# Changing a minibinder against gamma-glutamylcyclotransferase

The starting design is a 68-residue minibinder modelled against gamma-glutamylcyclotransferase from Schizophora. Its first strand lies between strands of the target, pairing with their backbones. A loop then runs across the target's surface, a second strand adds further pairing, and two helices rest against target helices.

Target sequence: MNLKNFRLDFHTGSKNWLGAPATIVPTQGSHVYGAIWEIDMCNLKDLDDQESVPAGVYVPISVPVHLLNTDSSITCRAYHLTNQPQTDLHAGGGQEIIPHDRQPSQTYLKVLVKGATESGVPDEYIEWLRGIKHNGKQVPAMEAKLELDKVQLS

Starting binder sequence: RVILFQIFAPIFPPFSLPPGSTLRPIDPDGRRPPVLRRRPDDTPEQVRDAVLRAFATGGRALRDLLRQ

Computed backbone of the complex, before any changes:
């Protein structure tokens, strides 16, 4: 699934992941791959709570998401950080350009790579994900729980 | 119904599903993969772990997750 005219980026911090969590930022000509899920309306509050919407950390939005290999789209609920990065920090800059506290953890990046690989998104996107600068931190419980030991990064 | 777009990773621990609730991946290939359903004997922690695994795999490995 392809979210057009947004970019994937990382900002703020997450104690659970030991690094910057992901966000989506309106960016003309960029795109973000992801998966789509059908959930019952009775679960919407729990989903918003998971994204810390009541605490003002994430904001829900409605966006058209394109089905791969079609011109069709479906309107989806997505979430972006309230506090968005002001510049494109992950557009391919070196680690010395990207502040260490704005980088995802190694474990968090492995989750993105695993999910993208298993969802069959284009190989070019997956290789771009593998090359994102990370802070080298690991979350051993998540590495084990999600079987991330075989995921390769650049 | 709500259609959720996920970037393959949640930021916080995943929510717990209420009893009898389902989480259905939408497969672009038109397949009907199995749904994640909360079992009566599942603890809230077991449900959160299952939802985390489902979101992190993009849904295509959901059958394998249900066996773990």
């Amino acid at each position: 699934m392809n979210l057009k005219n947004f970019r994937l980026d990382f900002h703020t911090g997450s104690k659970n992941w030991l690094g910057a969590p992901a966000t989506i930022v309106p960016t003309q000509g960029s795109h973000v791959y992801g998966a789509i899920w059908e959930i019952d309306m009775c679960n919407l509050k729990d989903l918003d709570d998971q994204e810390s919407v009541p605490a003002g950390v994430y904001v829900p939005i409605s966006v058209p998401v394109h089905l791969l290999n079609t011109d069709s789209s479906i309107t989806c609920r997505a979430y972006h950080l309230t506090n968005q990065p002001q510049t494109d920090l992950h557009a391919g800059g070196g680690q010395e350009i990207i502040p260490h506290d704005r980088q995802p953890s190694q474990t968090y990046l492995k989750v993105l790579v695993k999910g993208a690989t298993e969802s069959g998104v284009p190989d070019e996107y997956i290789e771009w994900l593998r090359g994102i600068k990370h802070n080298g931190k690991q979350v051993p419980a998540m590495e084990a729980k999600l079987e991330l030991d075989k995921v390769q990064l650049s | 119904r709500v259609i959720l777009f996920q970037i393959f990773a949640p930021i916080f621990p995943p929510f717990s599903l209420p009893p009898g609730s389902t989480l259905r991946p939408i497969d672009p290939d038109g397949r009907r993969p199995p749904v994640l359903r909360r079992r009566p004997d599942d603890t809230p922690e077991q449900v959160r772990d299952a939802v985390l695994r489902a979101f992190a795999t993009g849904g295509r490995a959901l059958r394998d997750l249900l066996r773990q």

Binder residues Val2 to Phe5 meet largely hydrophobic surroundings, while binder Leu23, Pro25, Ala54 and Phe55 gather around the target's Trp37.

All structures here, and all verdicts on whether binding improves, weakens or holds, are computed rather than measured. Each variant changes the baseline, meaning the best binder so far.

## 1. What do S16N and R60Q do?

They are expected to make little difference, so the starting design remains the baseline. Binder loop residue 16 trades a glancing contact with the target's Asp46 for one with Gln50. In the binder's second helix, Gln60 gives up arginine's contacts with target Glu118 and Ser119. The pose shifts, and new contacts elsewhere may compensate.

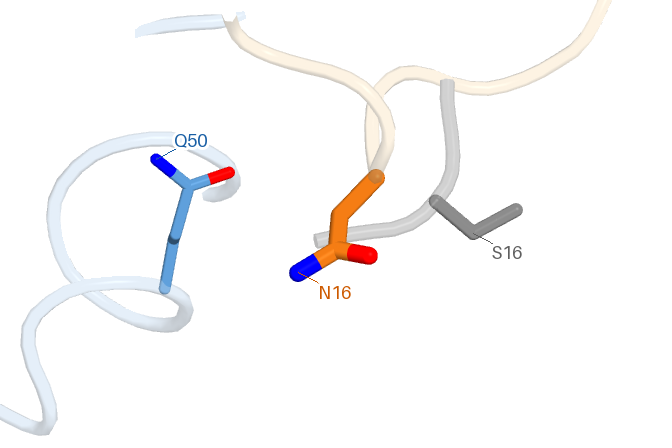
S16N beside target Gln50, with the old side chain in gray, the new in orange and the target in blue. Throughout, dashed lines are the polar contacts of just the one model drawn; the description keeps to bonds found in a majority of the models.

## 2. How do I11V and E45D fare?

Predicted binding stays about level, and neither is kept. Valine is one carbon smaller than isoleucine but preserves the loop's contacts with target Pro21 and Tyr58 and its backbone hydrogen bond to Trp17. Binder residue 45 has no lasting target contact in either form.

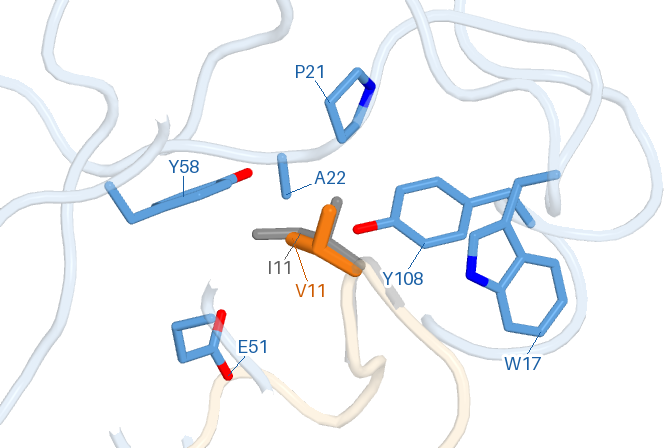
I11V among target Trp17, Pro21 and Tyr58.

## 3. What comes of P10I and F12H?

The pair is expected neither to help nor to hurt, leaving the baseline in place. Binder residue 10 keeps its backbone hydrogen bond to target Trp17. Where phenylalanine only grazed the surface, histidine lies against target Gln50, Glu51 and Ser52, hydrogen bonding to the last. That bond may merely replace one with water.

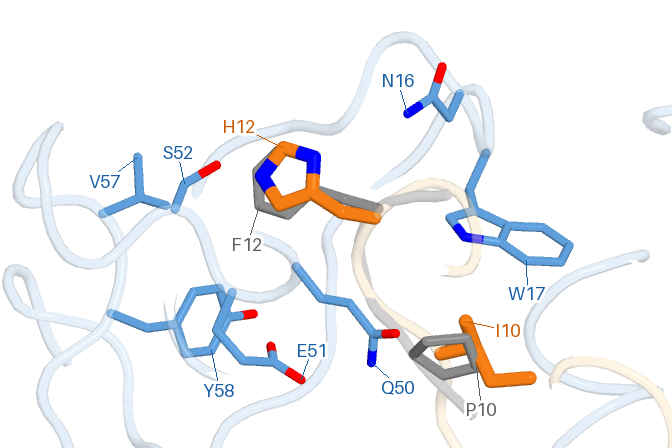
F12H and P10I near target Trp17, Gln50, Glu51 and Ser52.

## 4. What about P14S with P28A?

These changes are expected to help, and both enter the baseline. Binder Pro28 rested on target Met1; alanine instead meets Asn69 and forms a backbone hydrogen bond with it. Binder residue 14 still only brushes target Gln50. Replacing proline frees a backbone NH and loosens the chain, which may let these loops settle, though neither change is tested alone.

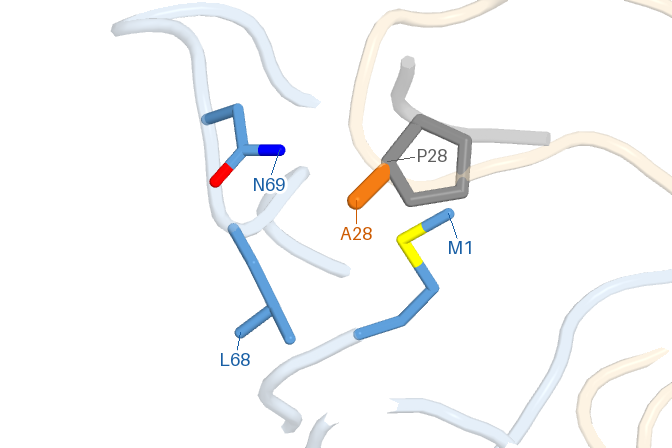
P28A with target Met1, Leu68 and Asn69.

## 5. What happens with L23D and A56P?

They are expected to hurt badly and are dropped. No reliable pose emerges, so only the old contacts offer clues. Binder Leu23 lay against target Trp37, a poor setting for a charged aspartate. Binder Ala56 shared a backbone hydrogen bond with target Gly115 and touched Leu146; proline could disrupt that bond or distort the binder's helix.

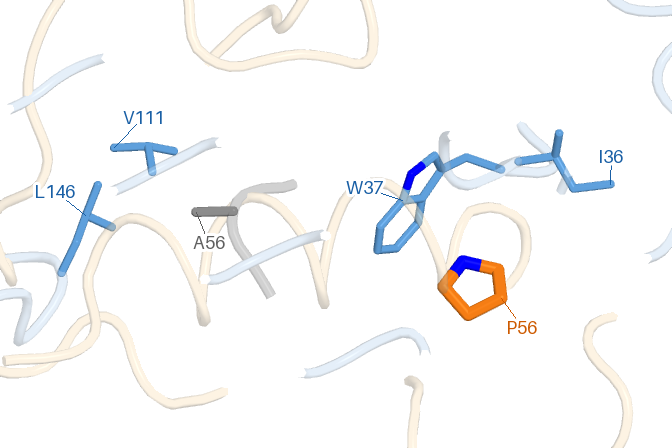
A56P laid onto the earlier design's pose, near target Trp37, Val111 and Leu146.

## 6. How do F8S, P18W, I26W and R60H act together?

A large loss in binding is predicted, and the baseline stands. This variant cannot be placed with confidence either. Binder Phe8 had fitted between the target strand around Gly34 and the helix around Ala116, a space serine would probably leave unfilled. The bulky tryptophans might also crowd target Asn43 and Ile36, and histidine might lose arginine's contact with Glu118. These effects cannot be separated.

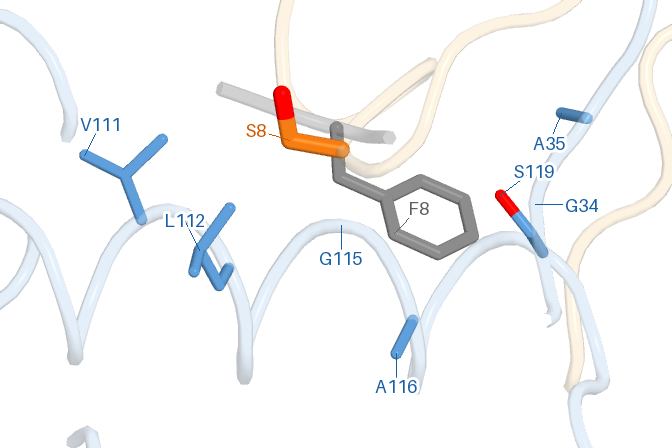
F8S amid target Gly34, Ala35, Gly115, Ala116 and Ser119.

## 7. What is the effect of R1I and P18K?

The pair is expected to help and is carried forward. Binder Ile1 still touches target Glu38 but forfeits arginine's salt bridges to Glu38 and Asp40. Binder Pro18 met only target Asn43; lysine adds contact with Cys42, a backbone hydrogen bond to Asn43 and a salt bridge to Asp46. That richer fit along the target helix plausibly outweighs the lost bridges.

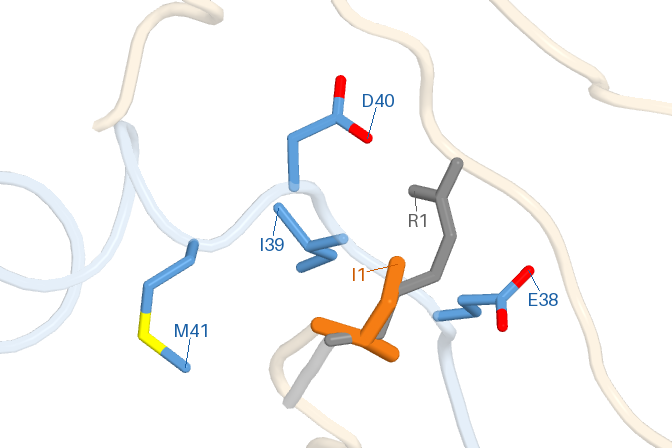
R1I beside target Glu38 and Asp40.

## 8. Where do I3M, L4M, S14A and A54S lead?

Together they are expected to hurt, so none is kept. Both methionines preserve the strand pairing, but binder residue 4 leaves target Tyr79 for Trp37 and Leu47. Binder Ala14 loses the backbone hydrogen bond to target Gln50, while binder Ser54 sits more closely against target Trp37. The lost bond and the cost of ordering flexible methionines are possible causes.

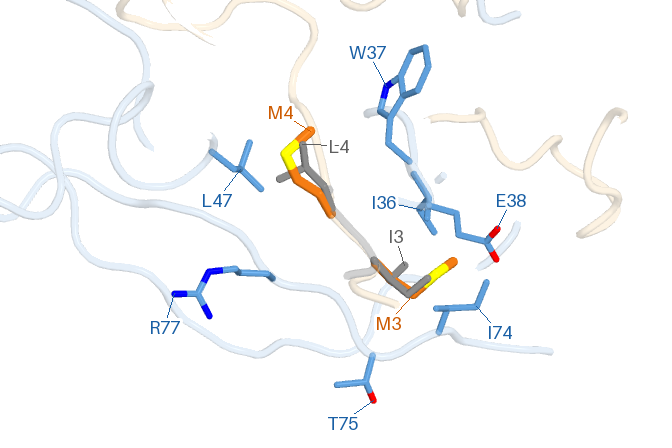
L4M and I3M among target Ile36, Trp37, Leu47 and Ile74.

## 9. What do A9I and A56L do?

No real change in binding is expected, and the baseline holds. Binder Ile9 adds target Trp17 to alanine's contacts with Tyr108 and Val111. Binder Leu56 reaches target Val111 and Lys114 but loses the backbone hydrogen bond with Gly115. The gains and losses may cancel.

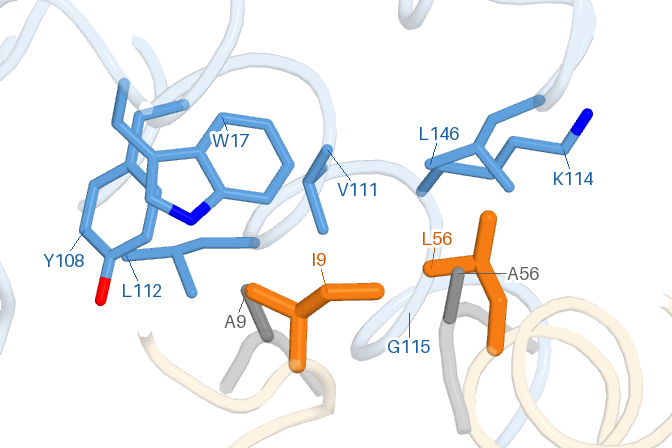
A56L and A9I with target Trp17, Tyr108, Val111 and Lys114.

## 10. How do A9P and K18P fare?

The two prolines are expected to hurt and are discarded. Binder Pro9 touches the same target residues as the tolerated isoleucine did. Binder Pro18, however, loses the salt bridge to target Asp46 and the hydrogen bond to Asn43. This fits a useful role for lysine in variant 7, although proline at position 9 could also strain the loop.

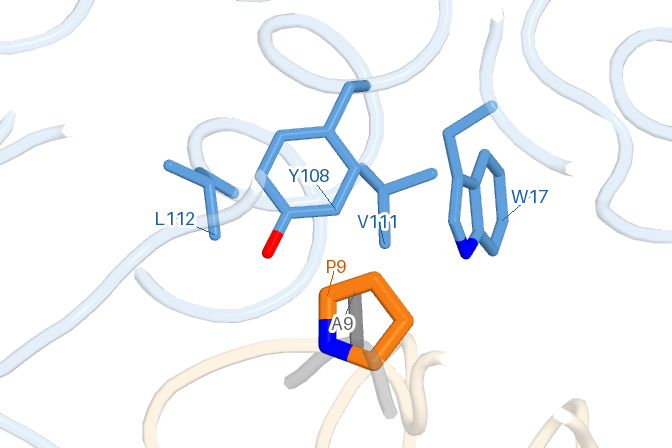
A9P near target Trp17, Tyr108 and Val111.

## 11. What comes of I3Y and P25A?

Their expected effect is neutral, so the baseline is unchanged. Tyrosine keeps the strand's contacts with target Glu38, Ile74 and Cys76, adding Ile36 and a hydrogen bond to Glu38. Alanine rests on target Trp37 as proline did. Binder position 3 seems to have room for a ring without needing one.

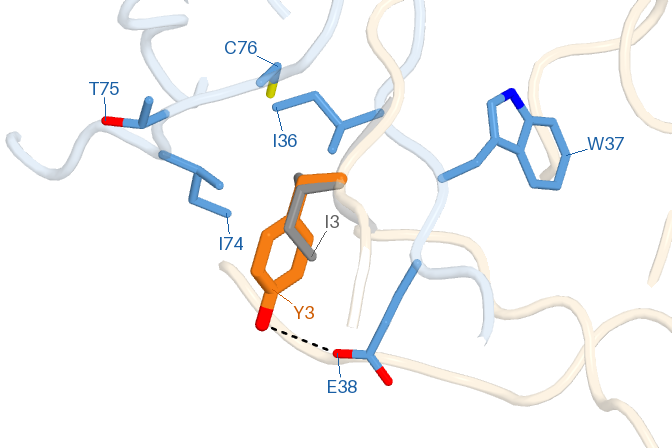
I3Y against target Ile36, Glu38, Ile74 and Cys76.

## 12. What happens with V2I, I11A, P25A and R53I?

This set is expected to help greatly and becomes the baseline. Binder Ile2 keeps valine's contacts with target Met41, Leu44 and Arg77 and also reaches Ile39 and Leu47, suggesting a better-filled hydrophobic pocket.

Binder Ala11 stays on target Pro21 and Tyr58, while its backbone hydrogen bond moves from Trp17 to Ser14. Binder Ala25 still meets target Trp37. Binder Ile53 lies along target Lys145 and Leu146, without arginine's hydrogen bond to the Lys145 backbone. The credit belongs to the set as a whole.

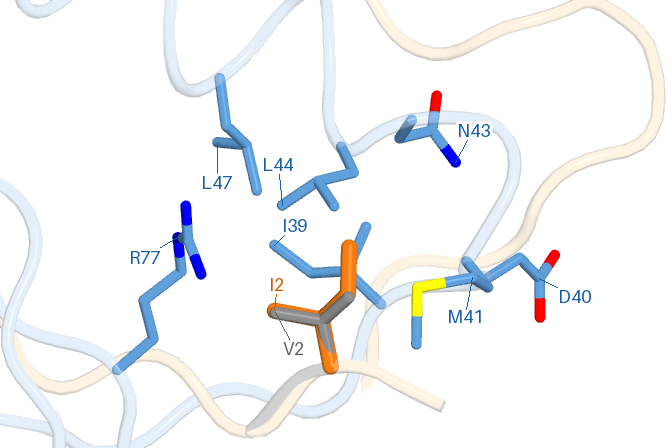
V2I among target Ile39, Met41, Leu44, Leu47 and Arg77.

## 13. What about L4Y with F15T?

They are expected to hurt severely, and neither is kept. Binder Tyr4 retains leucine's contacts and adds hydrogen bonds to target Gln50 and Glu51. Binder Thr15, though, loses phenylalanine's contacts with target Ile39, Asn43 and Leu47, and binder Ile2 also parts from target Ile39 and Leu47. The new polar bonds apparently cannot repay the disturbed hydrophobic packing.

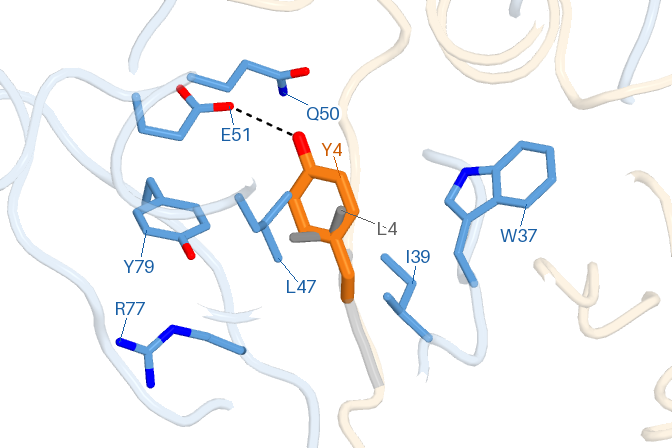
L4Y with target Trp37, Leu47, Gln50, Glu51 and Tyr79.

## 14. What is the effect of F15K and I53F?

Weaker binding is predicted, so the baseline stays. Binder Lys15 lies by target Asp46, Asp49 and Gln50, abandoning Ile39 and Leu47. Binder Phe53 keeps target Leu146 but exchanges Lys145 for Glu147. Both variants lacking binder Phe15 fare poorly, which suggests that its ring matters, though each carries a second change.

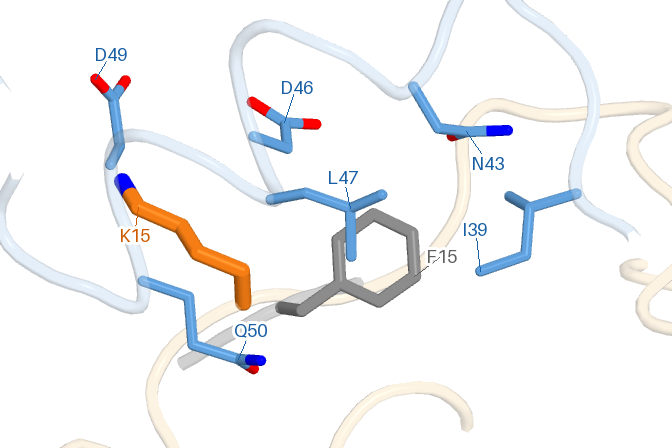
F15K near target Ile39, Asp46, Leu47, Asp49 and Gln50.

## 15. Where do I1S and A11V lead?

They are expected to leave binding much as it is and are not adopted. Serine keeps the contact with target Glu38 and adds a hydrogen bond to it. Valine stays on target Pro21 and Tyr58, returning its backbone hydrogen bond from Ser14 to Trp17. Alanine at binder position 11 thus seems unlikely to explain variant 12 by itself.

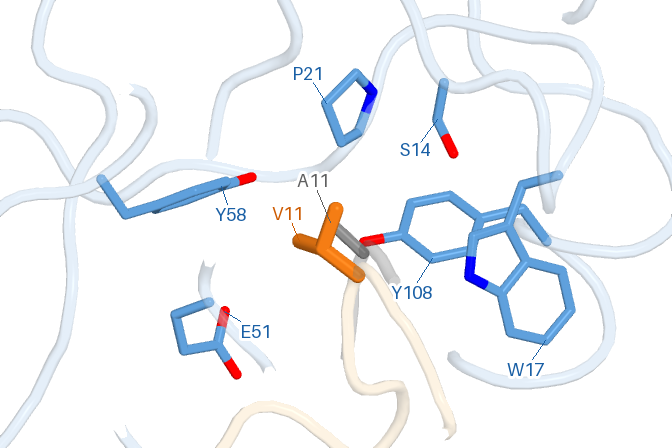
A11V among target Ser14, Trp17, Pro21 and Tyr58.

## 16. How do I1R, Q6S, S16T and I53R act together?

The prediction is essentially a tie, and the baseline remains. Binder Arg1 still touches target Glu38, and binder Ser6 keeps the backbone pairing with target Ala35. Binder Thr16 loses only faint contacts, while binder Arg53 regains its hydrogen bond to the backbone of target Lys145. Since position 53 can revert here, V2I looks the likeliest contributor in variant 12, though the evidence is indirect.

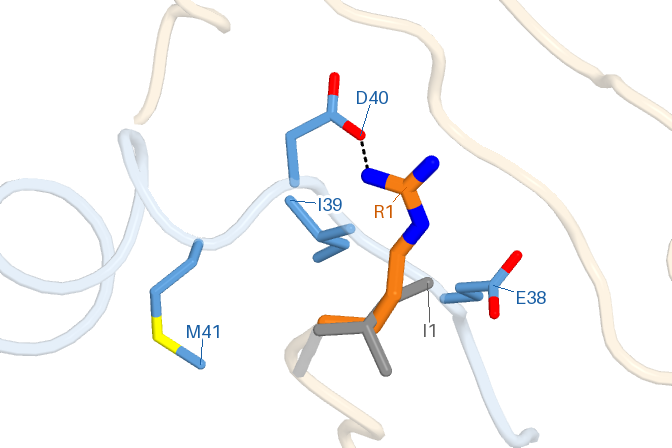
I1R beside target Glu38 and Asp40.

## 17. What do D27S and A28M do?

They are expected to hurt a great deal and are set aside. Binder Ser27 loses aspartate's light touch on target Met1 and Leu67. Binder Met28 lies against target Met1, Leu67 and Leu68, giving up alanine's backbone hydrogen bond with Asn69. This loop may need a small residue at position 28, although the contacts do not fully explain so large a loss.

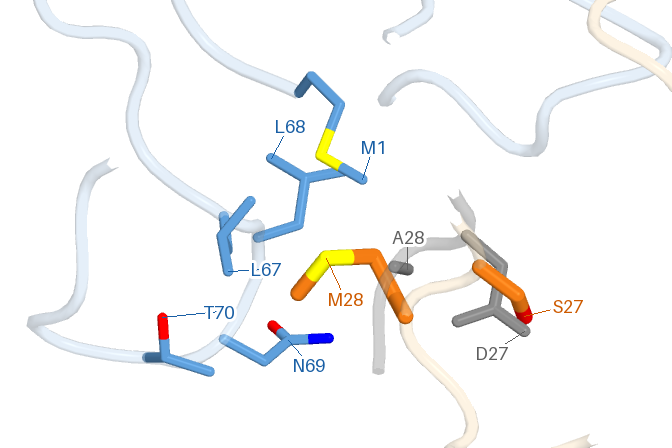
A28M and D27S near target Met1, Leu67, Leu68 and Asn69.

## 18. How do P13S and I26M fare?

This pair is expected to hurt, and the baseline is retained. Binder Pro13 sat against target Asn16 and Trp17, whereas serine only skims the surface. Binder Met26 keeps the backbone pairing with target Ile36 and trades Glu38 for Met1, Leu67 and Ile74. Both replacements are more flexible, which may cost more than methionine's wider reach returns.

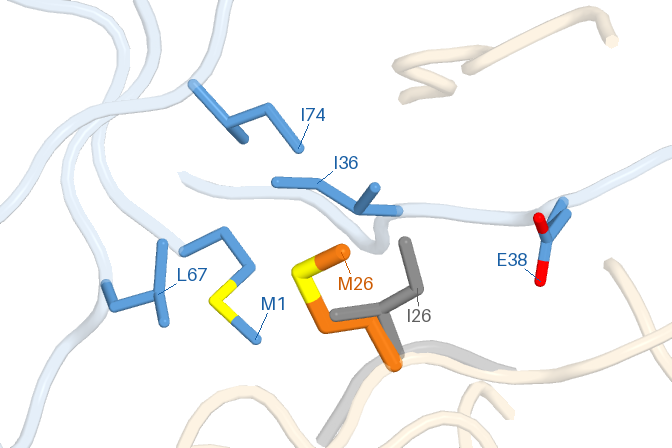
I26M with target Met1, Ile36, Glu38, Leu67 and Ile74.

## Which design comes out best?

Variant 12 does, with far better predicted binding than the start and a confidently modelled interface. It carries P14S and P28A from variant 4, R1I and P18K from variant 7, and its own V2I, I11A, P25A and R53I.

Final binder sequence: IIILFQIFAPAFPSFSLKPGSTLRAIDADGRRPPVLRRRPDDTPEQVRDAVLIAFATGGRALRDLLRQ

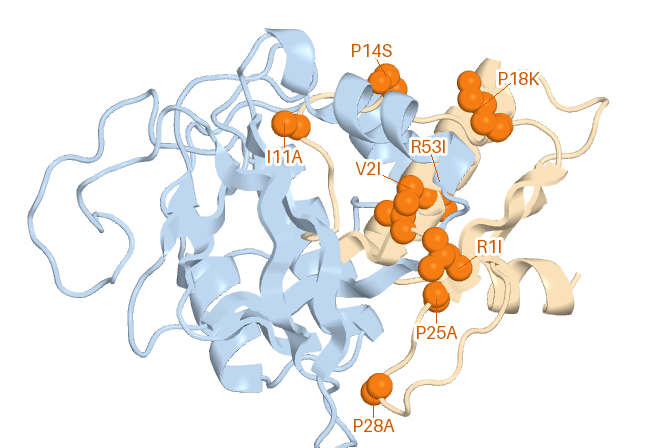
The final complex, with the target pale blue, the binder pale orange and side chains that differ from the start as orange spheres.

## What does this target want from a binder?

The predictions favor backbone pairing with the target's Ala35 to Ile39 strand and Arg77, supported by well-fitted hydrophobic side chains. Because changes came in groups, individual preferences are inferences. Binder Ile2 and Phe15 cover target Ile39 and Leu47, binder Leu4 meets target Tyr79, and binder Leu23 covers target Trp37. The rings of binder Phe5 and Phe8 lie against the target's strands and its helix around Ala116, respectively.

Around this core, the favored binder has Lys18 opposite target Asp46, a small Ala28 bonding to target Asn69, and a rigid Pro13 against target Trp17. Binder positions 1, 11 and 16 accept several side chains.

The predictions argue against replacing binder Phe8, Phe15 or Leu23 with polar residues, putting proline at position 18 or 56, or enlarging residue 28. Extra contacts and hydrogen bonds often bring no predicted gain, and appear a poor trade for hydrophobic packing that already fits.